Client: A phenylalanine on one strand of my target, an immunoglobulin V-set domain-containing protein from Pseudocrenilabrinae, meets two helices of my 64-residue minibinder.

Target: MYCQCYSILWECILMFSCISVKAGKSISIPCFYHYQYRDHVKYLCKGYFWRSCKYAVKTNEADPSGKYLISDDKKEQIFTVTINHLTNQNTDYWCGLKNTALDNGVYFQLLVTNGKCLFL

Starting binder: EEEEISEEDEERLRRYARVAKRLAKKNEGEDPEAFMKMVVQGIARAYPRKYRRRFRELLEEIEQ

Predicted starting complex, target first:
Amino acid sequence: MYCQCYSILWECILMFSCISVKAGKSISIPCFYHYQYRDHVKYLCKGYFWRSCKYAVKTNEADPSGKYLISDDKKEQIFTVTINHLTNQNTDYWCGLKNTALDNGVYFQLLVTNGKCLFL
Amino acid sequence: EEEEISEEDEERLRRYARVAKRLAKKNEGEDPEAFMKMVVQGIARAYPRKYRRRFRELLEEIEQ
């Protein structure tokens, strides 16, 4: 399911499969994983294409800017990524797991509304 | 045909549903249904298809 919009607005202005969030706010995304990955490094990766995405934060290396946060609840097998201070540049991400052979990843997409909190 | 989900997996899906509901509320997004659809799709990639349907049922049943 794509982020489909009206004609000239084929880009995501609308409420389809994308997660809609107001600019300036934060969003937290739960990333569920199988028990076998409990001791693997987890990460958030920014980009549409998994092979070229760039690390935003890892469980073994915090983001010093505070833009990206990650926490790992190994008992519940959930790691949670948080993206602070959202802008319309925060669009495509992967929840990722380091693996010896091939990393595992789950894609998600954000629709950050037009940066203005003046929907008065 | 749907196969039976183990008791351990059932309980884990319940915990996932509670986390998802709590985060949907905390995020205060404009479209909580879209958020839940994304979470459901994450389950579908981590587990066989029968778990996705059960997870949706649990999301409707669970109070936060």

Consultant: That is target F32, covered by binder Y16, V39 and I43. The structures and binding effects we discuss all come from computation, with nothing measured. Each variant is compared with the parent, the best binder so far.

Client: True or false: Y16->W in helix 1 would cost the binder some binding.

Consultant: False; it gains a great deal of predicted binding and becomes the parent. Both rings rest on target F32 and I78, but tryptophan adds a hydrogen bond to the target's E76 backbone, and binder F55 now reaches target F32. The larger ring probably covers this hydrophobic patch better.

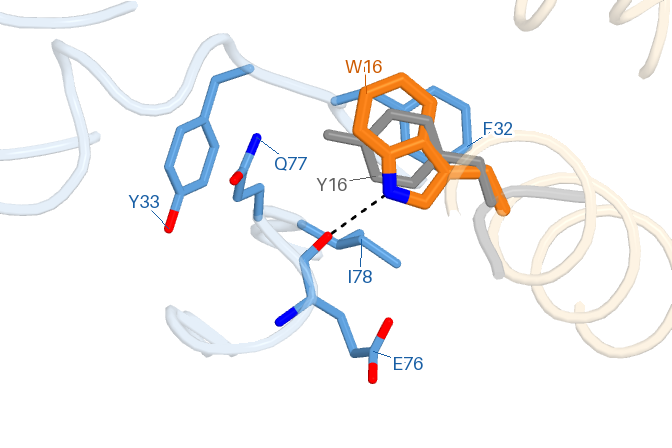
Y16->W beside target F32, E76 and I78, with the old side chain gray, the new one orange and target residues blue. In every panel, a dashed line is a polar contact in that particular model; only those that persist from model to model count as bonds in the text.

Client: Do V39->A and G42->T in helix 2 favour or disfavour binding?

Consultant: They favour it in the model, and both carry forward. Alanine gives up most of valine's packing against target P30 and F32. Threonine, where glycine only grazes target V106, packs against it and hydrogen-bonds to the target backbone at P30 and F32. That may outweigh the loss, though the mutations aren't separated.

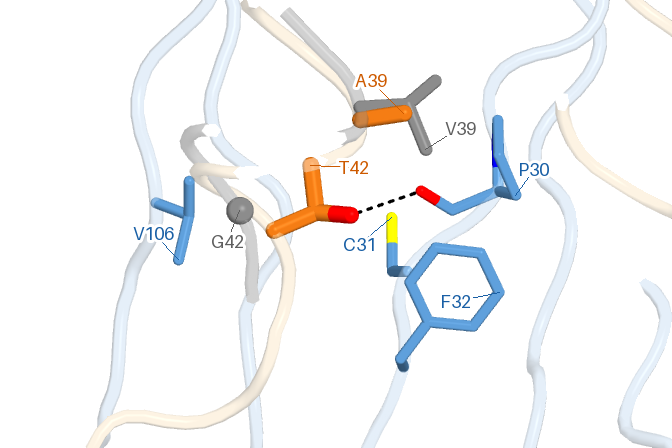
G42->T and V39->A near target P30, F32 and V106.

Client: Characterise the outcome of I43->L, also in helix 2.

Consultant: Impaired binding is predicted, so isoleucine stays. Either isomer lies against target F32, and the contacts don't explain the difference.

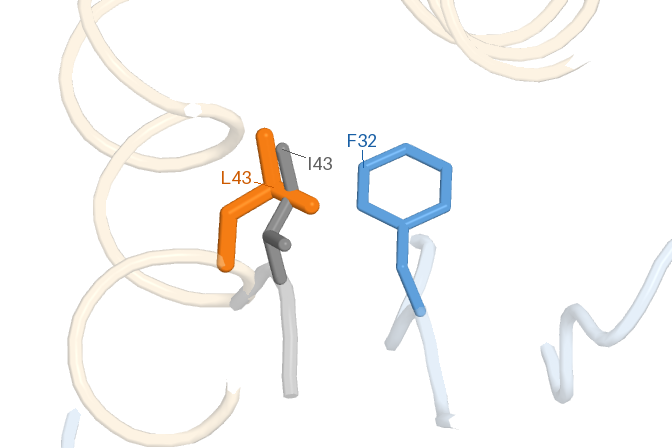
I43->L beside target F32.

Client: Assess whether A34->K with A39->F damages binding.

Consultant: It doesn't; computed binding is stable, and the parent stands. Early in helix 2, lysine only brushes the target, as alanine does. Phenylalanine reaches target I29 and P30, suggesting that position 39 has room for bulk without needing it.

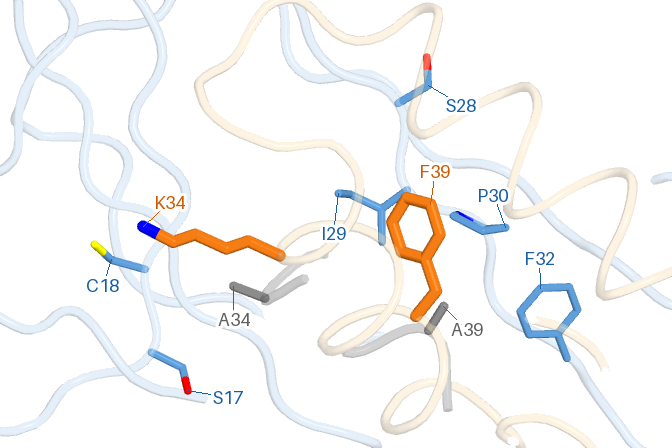
A39->F and A34->K near target C18, I29 and P30.

Client: True or false: K26->S with G29->V would cost some binding.

Consultant: False; the pair gains predicted binding, and both are kept. Neither residue at 26, in helix 1, holds a steady target contact. In the following loop, glycine skims target S20, whereas valine settles against target I19. That hydrophobic contact is a plausible cause, but neither mutation appears alone.

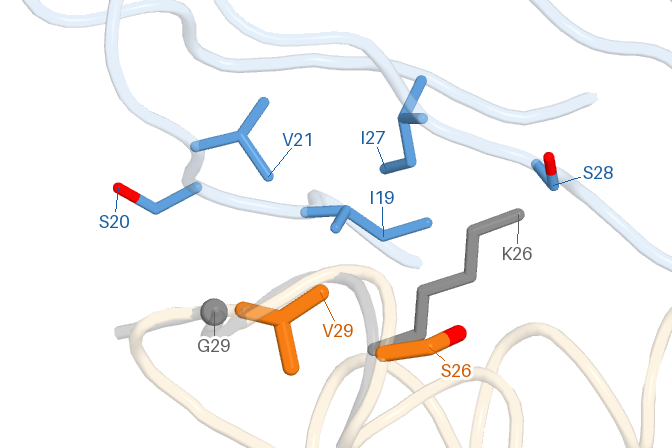
G29->V and K26->S with target I19, S20 and I27.

Client: Comment on whether W16->L with T42->Y favours binding.

Consultant: It strongly disfavours modelled binding, and both are dropped. Leucine keeps target F32 but loses target I78 and the E76 backbone bond. Tyrosine spreads over target P30, C31, F32 and V106 without threonine's backbone bond. Losing ring coverage and polar anchoring together may explain the drop.

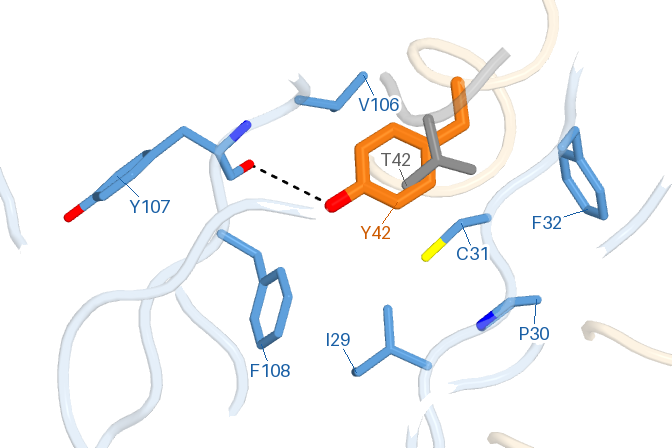
T42->Y among target P30, C31, F32 and V106.

Client: How would you characterise V19->F in helix 1?

Consultant: Essentially unchanged predicted binding, so valine remains. Phenylalanine retains the contact with target I78 and adds target P30, but more contact need not mean a better interface.

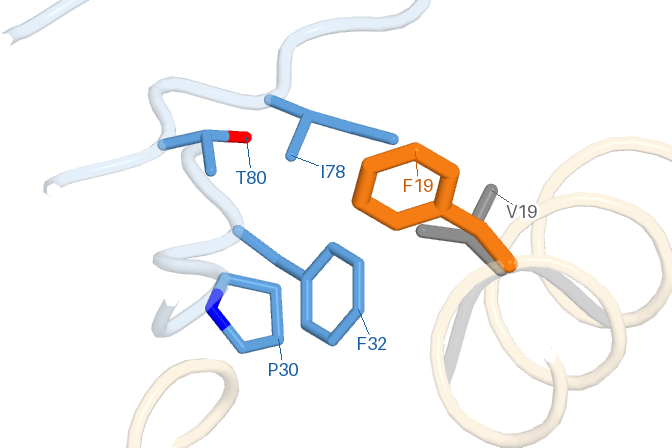
V19->F near target P30 and I78.

Client: Does Q41->E in helix 2 damage binding?

Consultant: It doesn't; binding is expected to hold steady, and the parent stays. Both side chains merely graze target V106, so the added charge probably has little to act on.

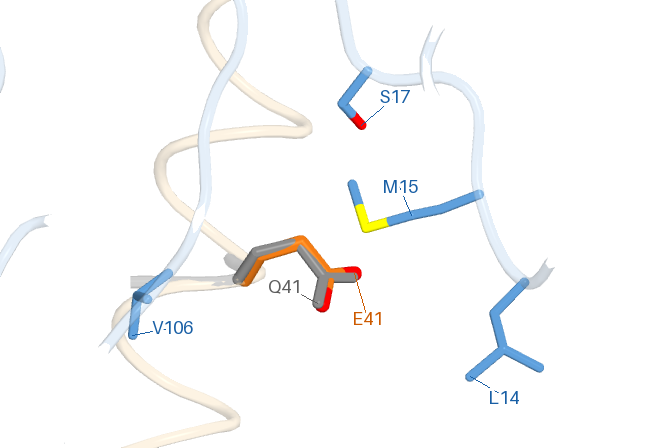
Q41->E with target S17 and V106.

Client: True or false: R12->L with Y47->S would cost some binding.

Consultant: True, predicted binding is lost, and neither is kept. In helix 1, arginine hydrogen-bonds to the target backbone at K75 and E76, which leucine's side chain cannot do. In the loop after helix 2, tyrosine lies against target H34 and bonds to target Q77, while the shorter serine makes no lasting contact. Either loss could be responsible.

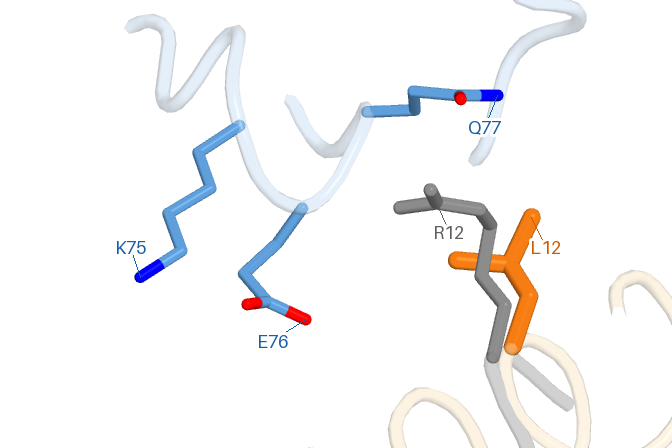
R12->L beside target K75, E76 and Q77.

Client: Do V19->P and F35->E favour or disfavour binding?

Consultant: They heavily disfavour it in the prediction and are discarded. The variant has no reliable placement on the target, so its contacts are unknown. Proline may disrupt helix 1 where valine meets target I78, and glutamate would put a charge where phenylalanine, in helix 2, covers the hydrophobic target I19 and P30.

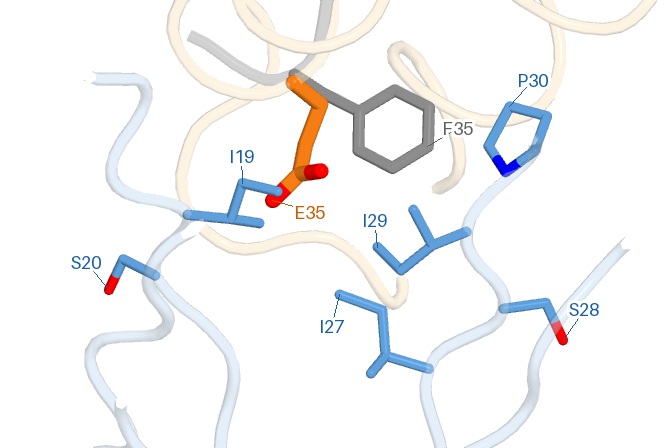
F35->E near target I19 and P30, with the variant laid onto the parent's pose.

Client: Characterise the outcome of D31->N in the loop before helix 2.

Consultant: Improved binding is predicted, making this the parent. Aspartate has no stable contact, whereas asparagine hydrogen-bonds to the target backbone at C18 and S20 and touches target F119. Its amide can donate hydrogen bonds to backbone carbonyls, as a carboxylate cannot, which likely suits this stretch.

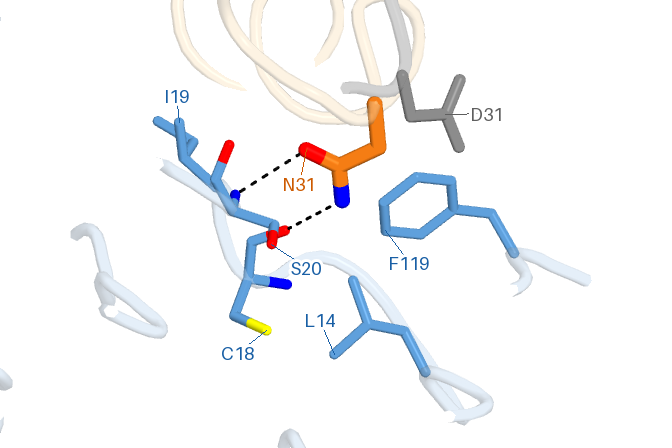
D31->N beside target C18, S20 and F119.

Client: Assess whether A34->P with A39->E damages binding.

Consultant: It doesn't; modelled binding is stable, with no change of parent. Proline, often tolerated at a helix start, extends alanine's contact with target I19 to target F16, S17 and C18. Glutamate lies along target P30 and F32. However, binder N31 loses its backbone bonds and binder V29 leaves target I19, so gains and losses may cancel.

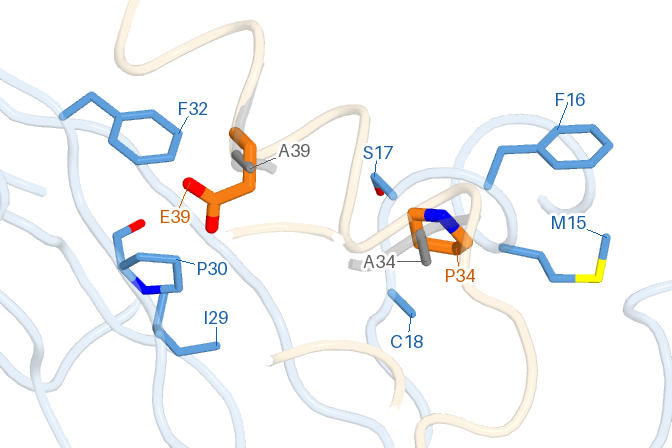
A34->P and A39->E near target F16, C18, P30 and F32.

Client: True or false: K37->P with F55->Y would cost some binding.

Consultant: True, much predicted binding is lost, and both are rejected. Lysine hardly meets the target, while proline contacts target F16; in helix 3, tyrosine loses phenylalanine's contact with target F32. The binder shifts, its M38 leaving target I19 and its T42 leaving target C31 and V106. Proline inside helix 2 may distort it, though the blame cannot be divided.

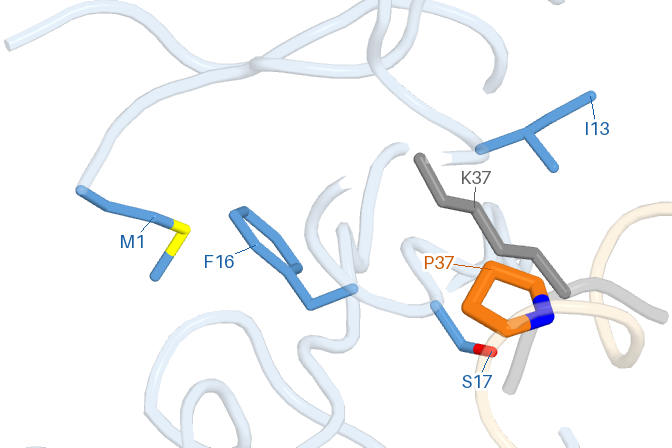
K37->P near target F16 and S17.

Client: Comment on whether W16->Y with N31->D favours binding.

Consultant: It sharply disfavours computed binding, so the parent stands. This undoes two individually helpful mutations. Aspartate loses the bonds to target C18 and S20. Tyrosine still covers target F32 and I78 and here even bonds to the target's E76 and Q77 backbone, hinting that tryptophan offers more than a hydrogen bond.

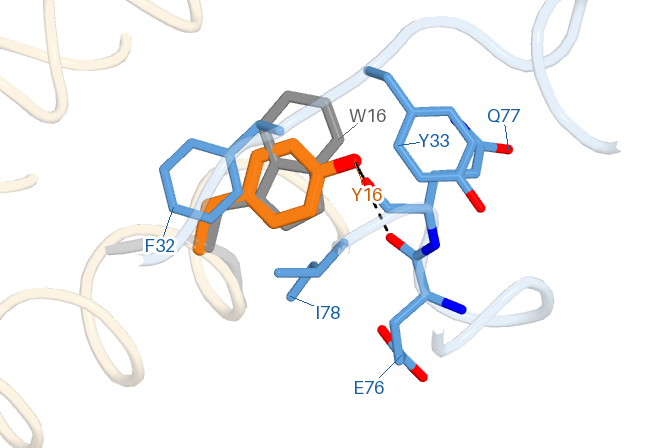
W16->Y beside target F32, E76, Q77 and I78.

Client: What is the binding outcome of N27->Y at the end of helix 1?

Consultant: Impaired binding, by prediction, so asparagine stays. Tyrosine widens the packing from target I27 to target S26 and S28, and still bonds to the latter, though no longer to its backbone. Binder E28 loses a salt bridge with target K25, and binder N31 its backbone bonds, so the bulky ring may unsettle the loop.

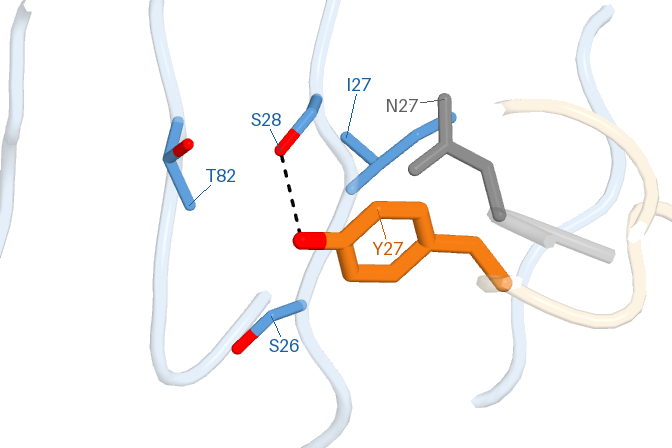
N27->Y beside target S26, I27 and S28.

Client: Does E30->Q in that loop damage binding?

Consultant: It doesn't; predicted binding holds, and the parent is unchanged. Glutamine loses the salt bridge to target K22 and contacts with target T113 and F119, yet keeps the hydrogen bonds to target S20. The charge therefore seems dispensable.

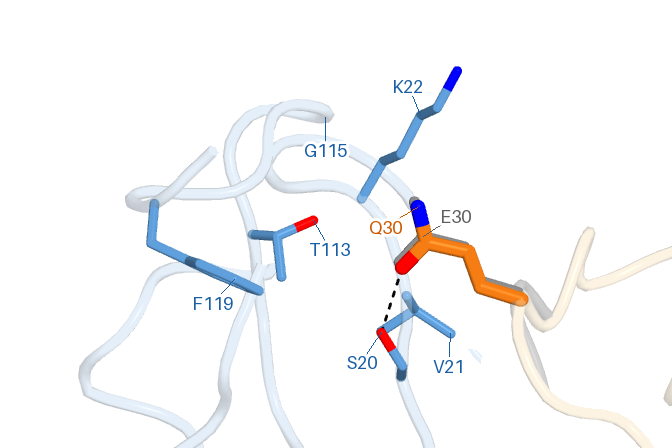
E30->Q near target S20, K22 and T113.

Client: True or false: A46->T with R52->A would cost some binding.

Consultant: False; the variant gains modelled binding and becomes the parent. At the end of helix 2, alanine simply touches target H34, while threonine hydrogen-bonds to that residue's backbone and meets target Y37. Position 52, in helix 3, has no steady contact either way, so threonine is the likelier contributor, though it isn't isolated.

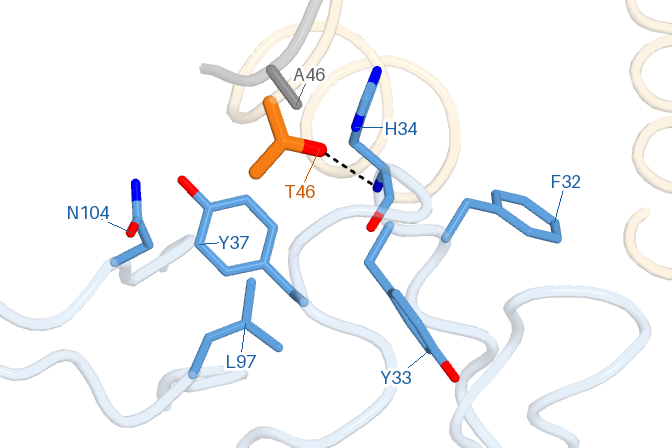
A46->T beside target H34 and Y37.

Client: Does T46->L favour or disfavour binding?

Consultant: It is predicted to do neither, and threonine remains. Leucine trades the backbone bond for packing against target Y33, Y37, L97 and N104, apparently an even exchange.

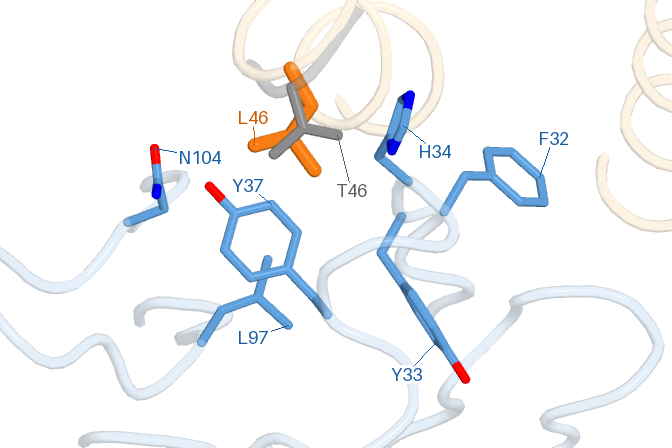
T46->L among target Y33, Y37, L97 and N104.

Client: Characterise the outcome of F55->A.

Consultant: Unchanged binding in the model, so the parent stays. Alanine loses the ring's contact with target F32, but binder V19 now meets that residue, perhaps compensating. This also points toward proline as the trouble in the K37->P, F55->Y pair.

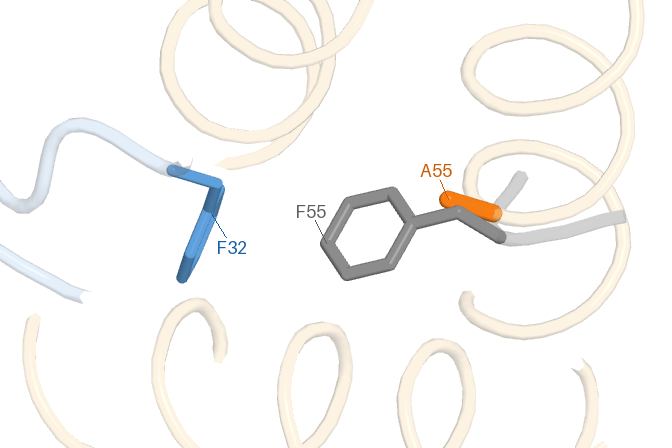
F55->A with target F32.

Client: Which design is best overall?

Consultant: The one carrying Y16->W, K26->S, G29->V, D31->N, V39->A, G42->T, A46->T and R52->A. Its predicted binding is far better than the starting binder's, and its interface is modelled with confidence.

Final binder: EEEEISEEDEERLRRWARVAKRLAKSNEVENPEAFMKMAVQTIARTYPRKYARRFRELLEEIEQ

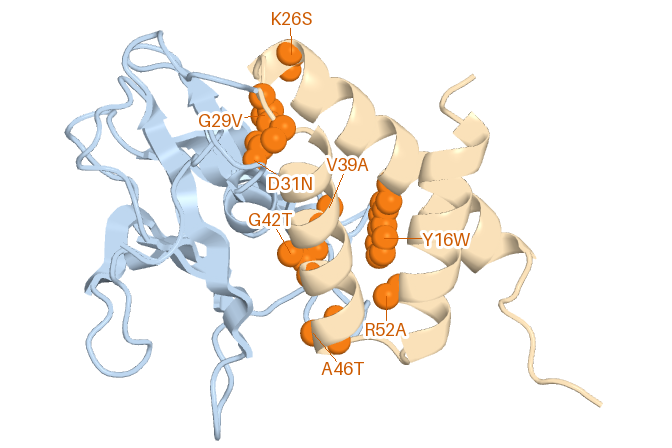
The final complex, with the target pale blue, the binder pale orange and side chains that differ from the start as orange spheres.

Client: So what does this target want from a binder?

Consultant: The predictions favour a hydrophobic centre bordered by hydrogen bonds to the target's backbone. Over target F32, they prefer tryptophan at binder position 16 and isoleucine at 43. Around target I19, the best design places hydrophobic side chains at binder positions 29, 35 and 38. Compact polar groups reach the backbone: binder N31 has the clearest support, N27 beats tyrosine, and T42 has support only from paired mutations. Binder R12 and Y47 are worth keeping together, and position 46 accepts threonine or leucine.

Binder positions 34, 39 and 41 look tolerant, and neither the charge at 30 nor the ring at 55 seems essential. The predictions argue against aspartate at 31 and, less certainly because these come in pairs, against leucine at 16, tyrosine at 42, a charge at 35 and proline in the middle of either contacting helix.